Interviewer: The target is the killer suppression protein HigA from Alphaproteobacteria, or perhaps one domain of it. The binder is a 70-residue minibinder.
The target sequence: MELSFANAAIEKLCSNEREMKRRYGNDGARKLKTRLSELDAADRVGDLAAGNPHQLTGDLAGQYSLRLNGGNRLILAPVPPVPRAEDGSIAWAMVEHVMIMEIGDYHD
The starting binder: QRLTGEELIEAMFEFIKAEMGAELGEDYIRAKLAEVYPRVVQSDDRTRQLRLLFDVYPEAREALRALRAQ

Predicted structure:
């Protein structure tokens, strides 16, 4: 699917394995590369399987989470226009373009 | 599909409104998007347009968190 990056720092991190290793160690870099490759290869967010992919709720509603190494997560938002189900919820199964919002330690 | 900068702003408004509008109010969301509107409309770079718009989203989220903590 199409990937966008919320800022230049995230873009640099996602395009530079040396930066990934520096930030997260060898295992963390390998995991992040794997998640990015899975995102790139998938047609839609609903096709993701690894990393406990799930939508966030509460004050994080509208975002989506993939597990990385340890407590680190990859946080996504849908790039508008956002596909909606009849009940008004995000149709994540139909989302084909995501913004990478955060990469880091996040517990919820 | 290729949205104009104005159409993209409107799509971003609908996204934020759907997720946070009941508590934050549409006027707040409109005011925040208005802060980036000239730069989004003037840009031909989709990456820059999206980054400007996605600067609004975490700001709105922090405001929502503050309201809920009261």
């Amino acid at each position: 699917m199409e990937l966008s990056f919320a800022n230049a720092a995230i873009e640099k991190l996602c395009s530079n394995e040396r930066e990934m290793k520096r930030r997260y160690g060898n295992d963390g870099a390998r995991k992040l590369k794997t998640r990015l490759s899975e995102l790139d290869a998938a047609d839609r967010v609903g096709d993701l399987a690894a990393g406990n992919p799930h939508q966030l709720t509460g004050d994080l509603a509208g975002q989506y989470s993939l597990r990385l190494n340890g407590g680190n997560r990859l946080i996504l938002a849908p790039v508008p226009p956002v596909p909606r189900a009849e009940d008004g919820s995000i149709a994540w199964a139909m989302v084909e373009h995501v913004m990478i919002m955060e990469i880091g330690d996040y517990h919820d | 599909q290729r949205l104009t900068g104005e159409e993209l702003i409107e799509a971003m408004f609908e996204f934020i409104k759907a997720e946070m509008g009941a508590e934050l109010g549409e006027d707040y969301i409109r005011a925040k998007l208005a802060e980036v509107y000239p730069r989004v409309v003037q840009s031909d770079d989709r990456t820059r347009q999206l980054r400007l718009l996605f600067d609004v989203y975490p700001e709105a989220r922090e405001a929502l968190r503050a309201l809920r903590a009261q």
How does the starting design sit?

Designer: Two of its helices do most of the work. On helix 1, Ala11, Met12 and Phe15 lie against a greasy target stretch that includes Pro78, Pro80, Pro81 and Val82, while Glu19 pairs with the target's Arg84. On helix 3, Phe54 sits among Val79, Pro80, Met99 and Met101, with Leu50 beside it on Val79. Arg51, Tyr57, Arg61 and Arg65 add polar contacts around the rim. All of this is computed, not measured: the poses are predictions, and each verdict on binding comes from how a structure prediction model scores that variant's interface.

Interviewer: The first candidate changes the starting design by one mutation, arginine 51 to leucine. What does the arginine do there?

Designer: Arg51 forms a salt bridge with the target's Glu11, hydrogen-bonds to the backbone of Phe5 and rests against Ala6 and Asn7. With leucine, the design is much less likely to bind, by the model. The prediction settles on no reliable pose, so new contacts can't be read. Leucine has no charge to offer Glu11, which probably matters here. The starting design remains the best design so far.

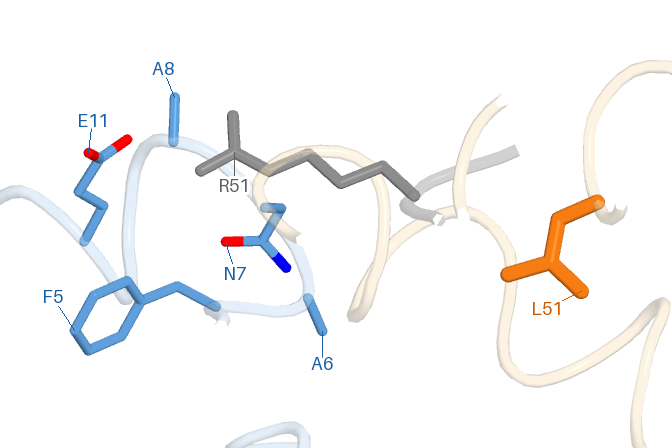
Arginine 51 to leucine, laid onto the earlier pose, with the old side chain in gray, the new one in orange and target residues including Phe5, Asn7 and Glu11 in blue. Each close-up shows one of several predicted models, with close polar atoms joined by dashes; the discussion ignores those that don't recur across predictions.

Interviewer: Next, phenylalanine 54 to tyrosine, again on the starting design. That adds one hydroxyl to a ring surrounded by Val79, Pro80, Met99 and Met101.

Designer: The modelled interaction gets much weaker. Tyr54 keeps Val79 and both methionines and gains a hydrogen bond to the backbone of Pro78, but it loses Pro80. Leu3 picks up Pro80 and Leu50 picks up Met99, while on helix 1 Ala11 lets go of Pro81, and Met12 and Phe15 let go of Pro80. A likely reason is that a polar hydroxyl suits this greasy site poorly. The starting design stays in place.

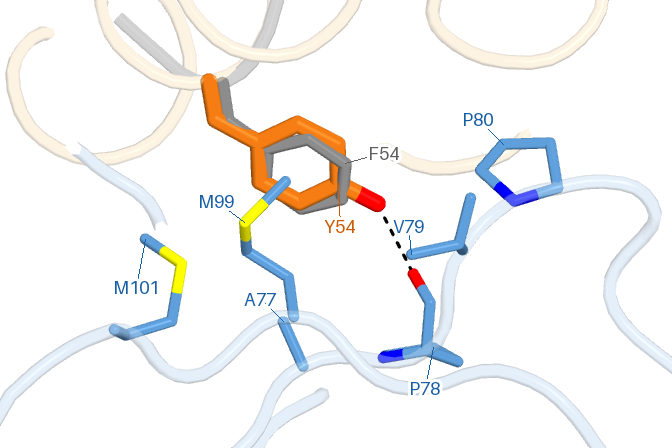
Phenylalanine 54 to tyrosine, with target residues including Val79, Pro80, Met99 and Met101.

Interviewer: The third candidate takes the starting design and turns phenylalanine 15 to tryptophan. What is the phenylalanine touching?

Designer: Pro78, Pro80 and Val82 of the target, all from helix 1. By the model, the tryptophan version is much less likely to bind. Trp15 still reaches Pro78 and adds Ala77, but Pro80 and Val82 are gone. Elsewhere, Ala11 loses Pro81, and Arg61 loses its hydrogen bonds to the backbone of Asp59 and Ala61. The larger ring system may simply be too big for this spot. Nothing is carried forward.

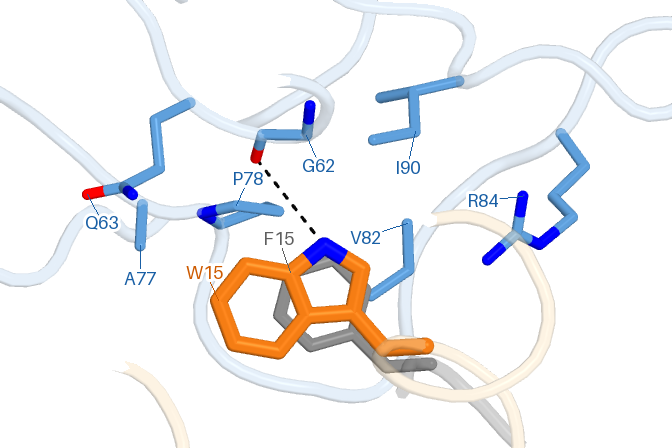
Phenylalanine 15 to tryptophan, with target residues including Ala77, Pro78 and Val82.

Interviewer: Then alanine 18 to glycine, still on the starting design. Does Ala18 contribute much?

Designer: Very little directly; it only grazes the target's Arg84 from helix 1. With glycine, the design is more likely to bind, by the model, so this mutation is kept. Gly18 itself only grazes Arg84 too. The changes are next door: the backbone of Phe15 now hydrogen-bonds to Arg84, and Glu19 also rests on Ile90. Removing a methyl group may ease the fit around Arg84, though that is an inference.

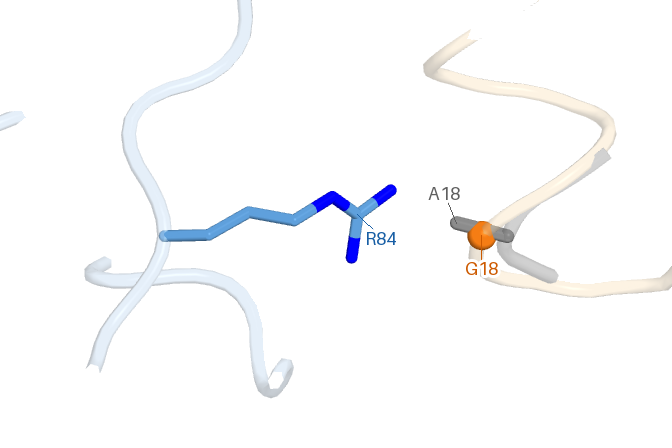
Alanine 18 to glycine, beside the target's Arg84.

Interviewer: So the best design so far now carries glycine 18. On top of it comes arginine 48 to glutamate, a reversal of charge on helix 3. What does Arg48 hold on to?

Designer: Nothing on the target, at least not steadily. Even so, the candidate is much less likely to bind, by the model, and the mutation is dropped. There is no dependable pose to inspect, and the earlier contacts give no explanation for so large a drop.

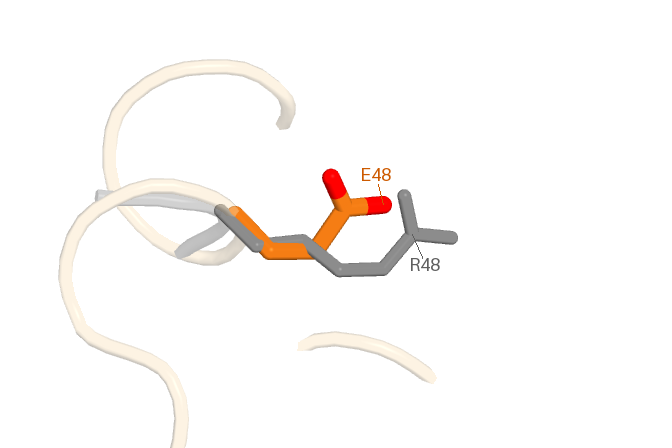
Arginine 48 to glutamate, laid onto the earlier pose, with no target residue close enough to be drawn.

Interviewer: Arginine 51 to leucine returns, this time with glycine 18 present. Are the arginine's contacts the same as before?

Designer: They are: the salt bridge with Glu11, the hydrogen bond to the backbone of Phe5, and packing against Ala6 and Asn7. The modelled interaction again weakens greatly. This time there is a pose, and in it Leu51 touches only Ala6, while Arg61 loses its packing on Asp59. The result fits the idea that this polar, acidic corner needs a charged partner. The best design so far is unchanged.

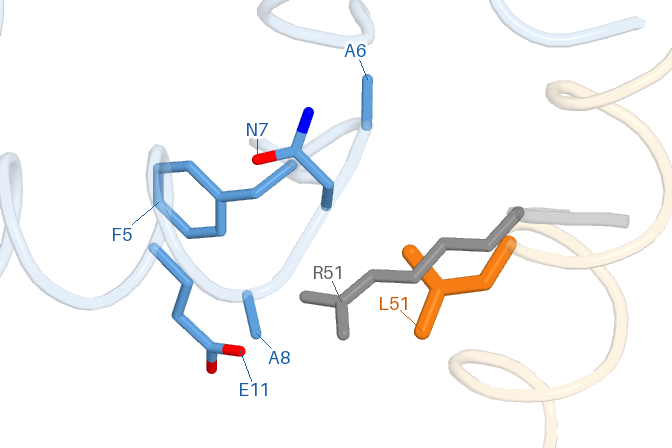
Arginine 51 to leucine in the glycine 18 background, with target residues including Phe5, Ala6, Asn7 and Glu11.

Interviewer: Position 18 comes up again, now glycine 18 to phenylalanine. A large ring would replace a residue that only grazes Arg84.

Designer: This one is much less likely to bind, by the model. Phe18 does find contacts, on Arg84, Gly88 and Ser89. Meanwhile Ala11 loses Pro81, and Met12 and Phe15 both lose Pro80. The ring's bulk probably costs helix 1 its close fit on the prolines. Glycine 18 stays.

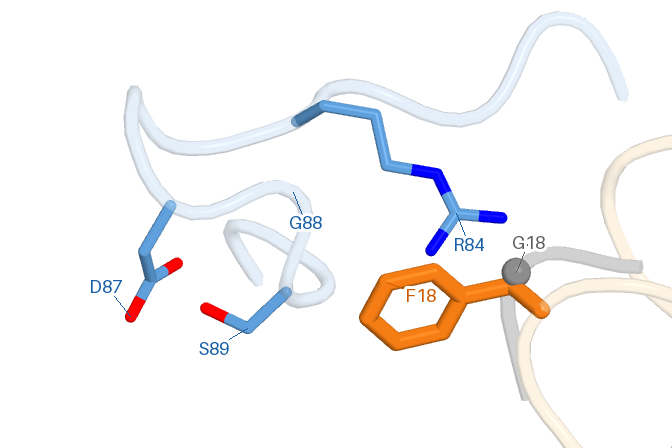
Glycine 18 to phenylalanine, with target residues Arg84, Asp87, Gly88 and Ser89.

Interviewer: The next mutation is phenylalanine 54 to tryptophan, made on the glycine 18 design. What surrounds Phe54 now?

Designer: Ala77, Val79, Pro80, Met99 and Met101. With tryptophan, the modelled interaction becomes much weaker. Trp54 keeps the two methionines but loses the other three residues. It is greasy and aromatic, so size is the likelier problem. The mutation is set aside.

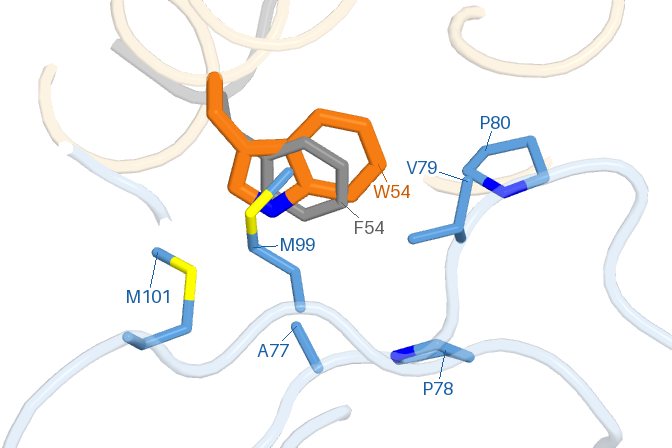
Phenylalanine 54 to tryptophan, with target residues including Ala77, Val79, Met99 and Met101.

Interviewer: Now isoleucine 9 to threonine, on the same best design. Is Ile9 part of the interface?

Designer: No, it sits on helix 1 without a steady target contact. The threonine version is more likely to bind, by the model, and becomes the best design so far. Thr9 makes no steady contact either, so the contacts don't explain the gain.

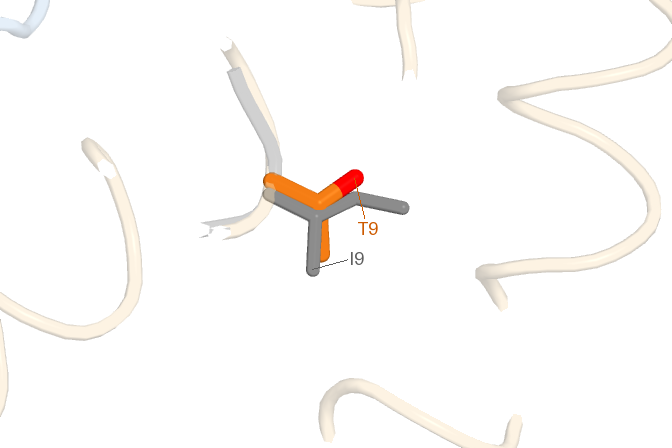
Isoleucine 9 to threonine, with no target residue close enough to be drawn.

Interviewer: With threonine 9 and glycine 18 both in place, phenylalanine 15 to asparagine follows. What is at stake there?

Designer: The ring's packing on Pro78, Pro80 and Val82, plus the hydrogen bond from the residue's backbone to Arg84. The candidate proves much less likely to bind, by the model, which finds no convincing pose. Asparagine is small and polar, so it probably can't replace a greasy ring against prolines and a valine. Phe15 is retained.

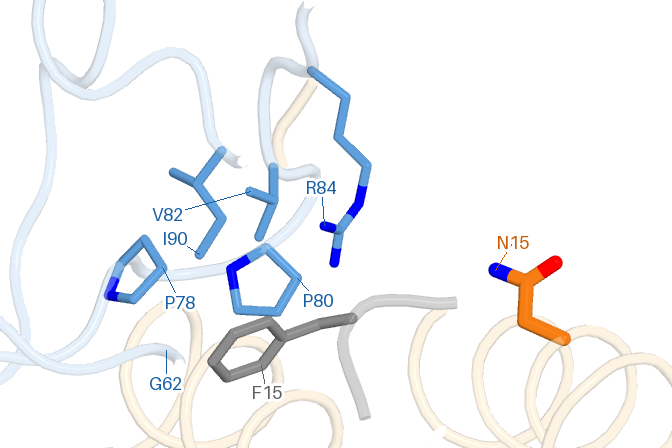
Phenylalanine 15 to asparagine, laid onto the earlier pose, with target residues including Pro78, Pro80, Val82 and Arg84.

Interviewer: Arginine 48 to glutamate is back, now with threonine 9 as well as glycine 18. The arginine still has no steady contact?

Designer: Still none. Here the model sees essentially no change in the likelihood of binding, so the mutation isn't adopted. Glu48 touches nothing steadily either. The same swap fell sharply without threonine 9, so its effect may depend on the rest of the sequence, or the prediction may be unsteady at this position.

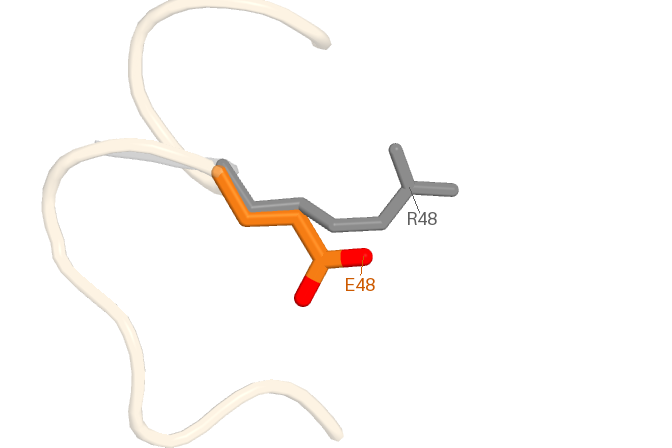
Arginine 48 to glutamate in the threonine 9 and glycine 18 background, with no target residue close enough to be drawn.

Interviewer: Next is phenylalanine 54 to leucine. This keeps a greasy side chain among Ala77, Val79, Pro80, Met99 and Met101, but removes the ring.

Designer: By the model, the variant is much less likely to bind, and no pose can be trusted. Leucine is smaller and not aromatic, so being greasy is apparently not enough at this position. The best design so far keeps Phe54.

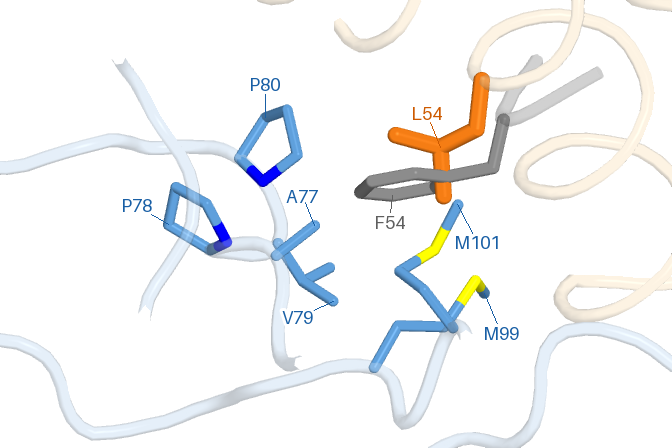
Phenylalanine 54 to leucine, with target residues including Ala77, Val79, Pro80, Met99 and Met101.

Interviewer: Then glutamate 19 to leucine, on the same background. What would the glutamate be giving up?

Designer: A salt bridge with Arg84, a hydrogen bond to the backbone of Gly62, and packing on Gly62 and Ile90. The modelled interaction is far weaker with leucine, again without a usable pose. Leucine can't pair with a positive charge, which likely accounts for at least part of the loss. Glu19 stays.

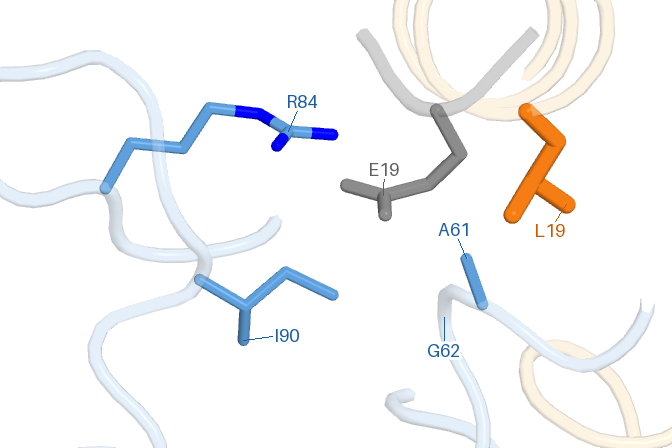
Glutamate 19 to leucine, laid onto the earlier pose, with target residues Ala61, Gly62, Arg84 and Ile90.

Interviewer: Proline 58 to glycine comes next, in helix 3. Does that proline meet the target?

Designer: Not steadily. The glycine version is more likely to bind, by the model, and is carried forward. Gly58 makes no steady contact, but its neighbours shift: Tyr57 gains Met101 and gives up its hydrogen bond to the backbone of Ala61, and Arg65 loses its salt bridge with Asp59. Proline fits poorly inside a helix, so its removal may help the binder's own fold, but the contacts alone don't settle it.

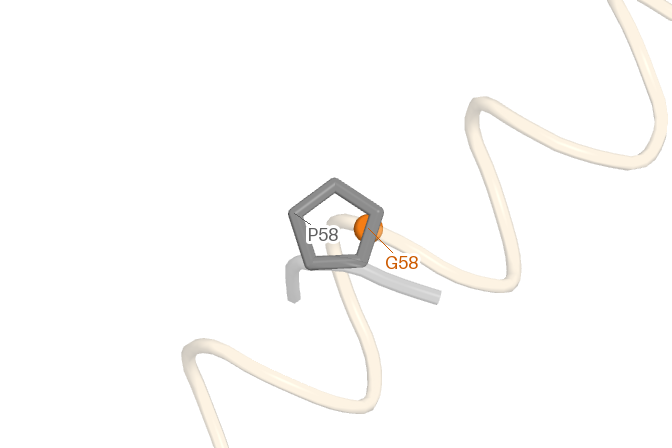
Proline 58 to glycine, with no target residue close enough to be drawn.

Interviewer: On the design with threonine 9, glycine 18 and glycine 58, leucine 8 becomes asparagine. What is Leu8 doing?

Designer: It just brushes Pro80 from helix 1. The model rates the two versions as about equally likely to bind, so leucine remains. Asn8 has no steady contact. Elsewhere, Arg46 gains a salt bridge with the target's Glu2, and Glu19 loses its packing on Gly62. Leu8 had little contact to lose, which fits the flat result.

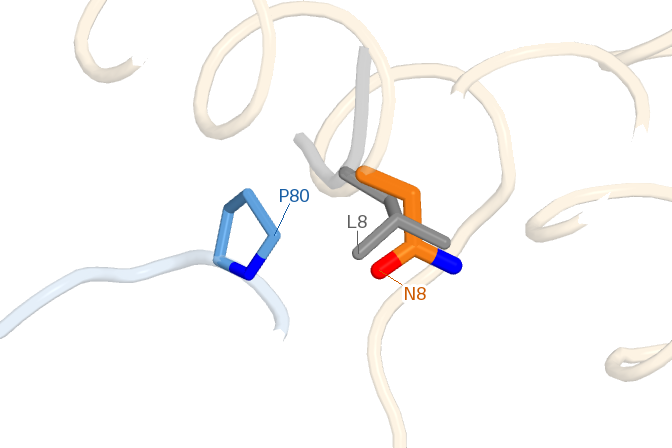
Leucine 8 to asparagine, near the target's Pro80.

Interviewer: And glycine 18 to alanine, which restores the original residue beside Arg84, with threonine 9 and glycine 58 kept?

Designer: The predicted likelihood of binding hardly moves, and glycine is kept. Ala18 also only grazes Arg84. The backbone hydrogen bond from Phe15 to Arg84 disappears, as does Glu19's packing on Ile90, while Arg61 gains a hydrogen bond to the backbone of Ala61. Both residues are small, so either may fit; glycine's earlier advantage doesn't clearly hold in this background.

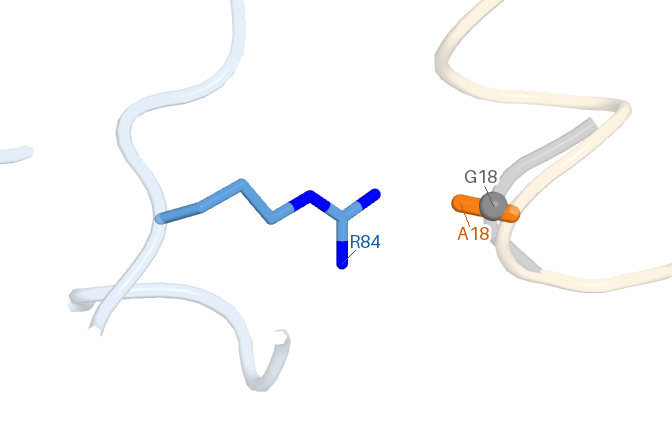
Glycine 18 to alanine, beside the target's Arg84.

Interviewer: Which design finishes as the overall best?

Designer: The one with isoleucine 9 to threonine, alanine 18 to glycine and proline 58 to glycine. It is much more likely to bind than the starting design, by the model, though whether it really binds is unknown.
The final sequence: QRLTGEELTEAMFEFIKGEMGAELGEDYIRAKLAEVYPRVVQSDDRTRQLRLLFDVYGEAREALRALRAQ

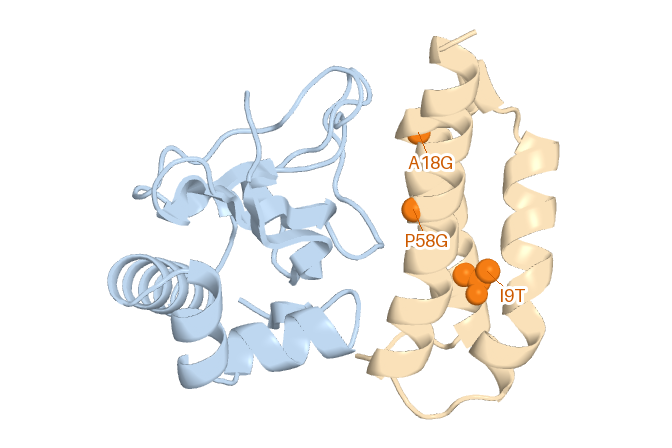
The whole final complex, with the target in pale blue, the binder in pale orange, and the changed side chains at positions 9, 18 and 58 as orange spheres.

Interviewer: What does this target want from a binder?

Designer: The predictions favor a phenylalanine at binder position 54, against Ala77, Val79, Pro80, Met99 and Met101; tyrosine, tryptophan and leucine all fare much worse. They also favor phenylalanine at 15, facing Pro78, Pro80 and Val82, over tryptophan or asparagine. Around that greasy center, charges matter: arginine at 51 for Glu11, and glutamate at 19 for Arg84, with leucine a poor substitute at either.

Position 18 should stay small, since phenylalanine there is costly while glycine and alanine end up about level. Positions 9 and 58 show that residues without steady target contacts can still shift the prediction, and position 48 warns that such effects can vary with background. Leu3, Ala11, Met12, Leu50, Tyr57 and Arg61 also touch the target in the final model, but no mutation tests them, so their importance remains open.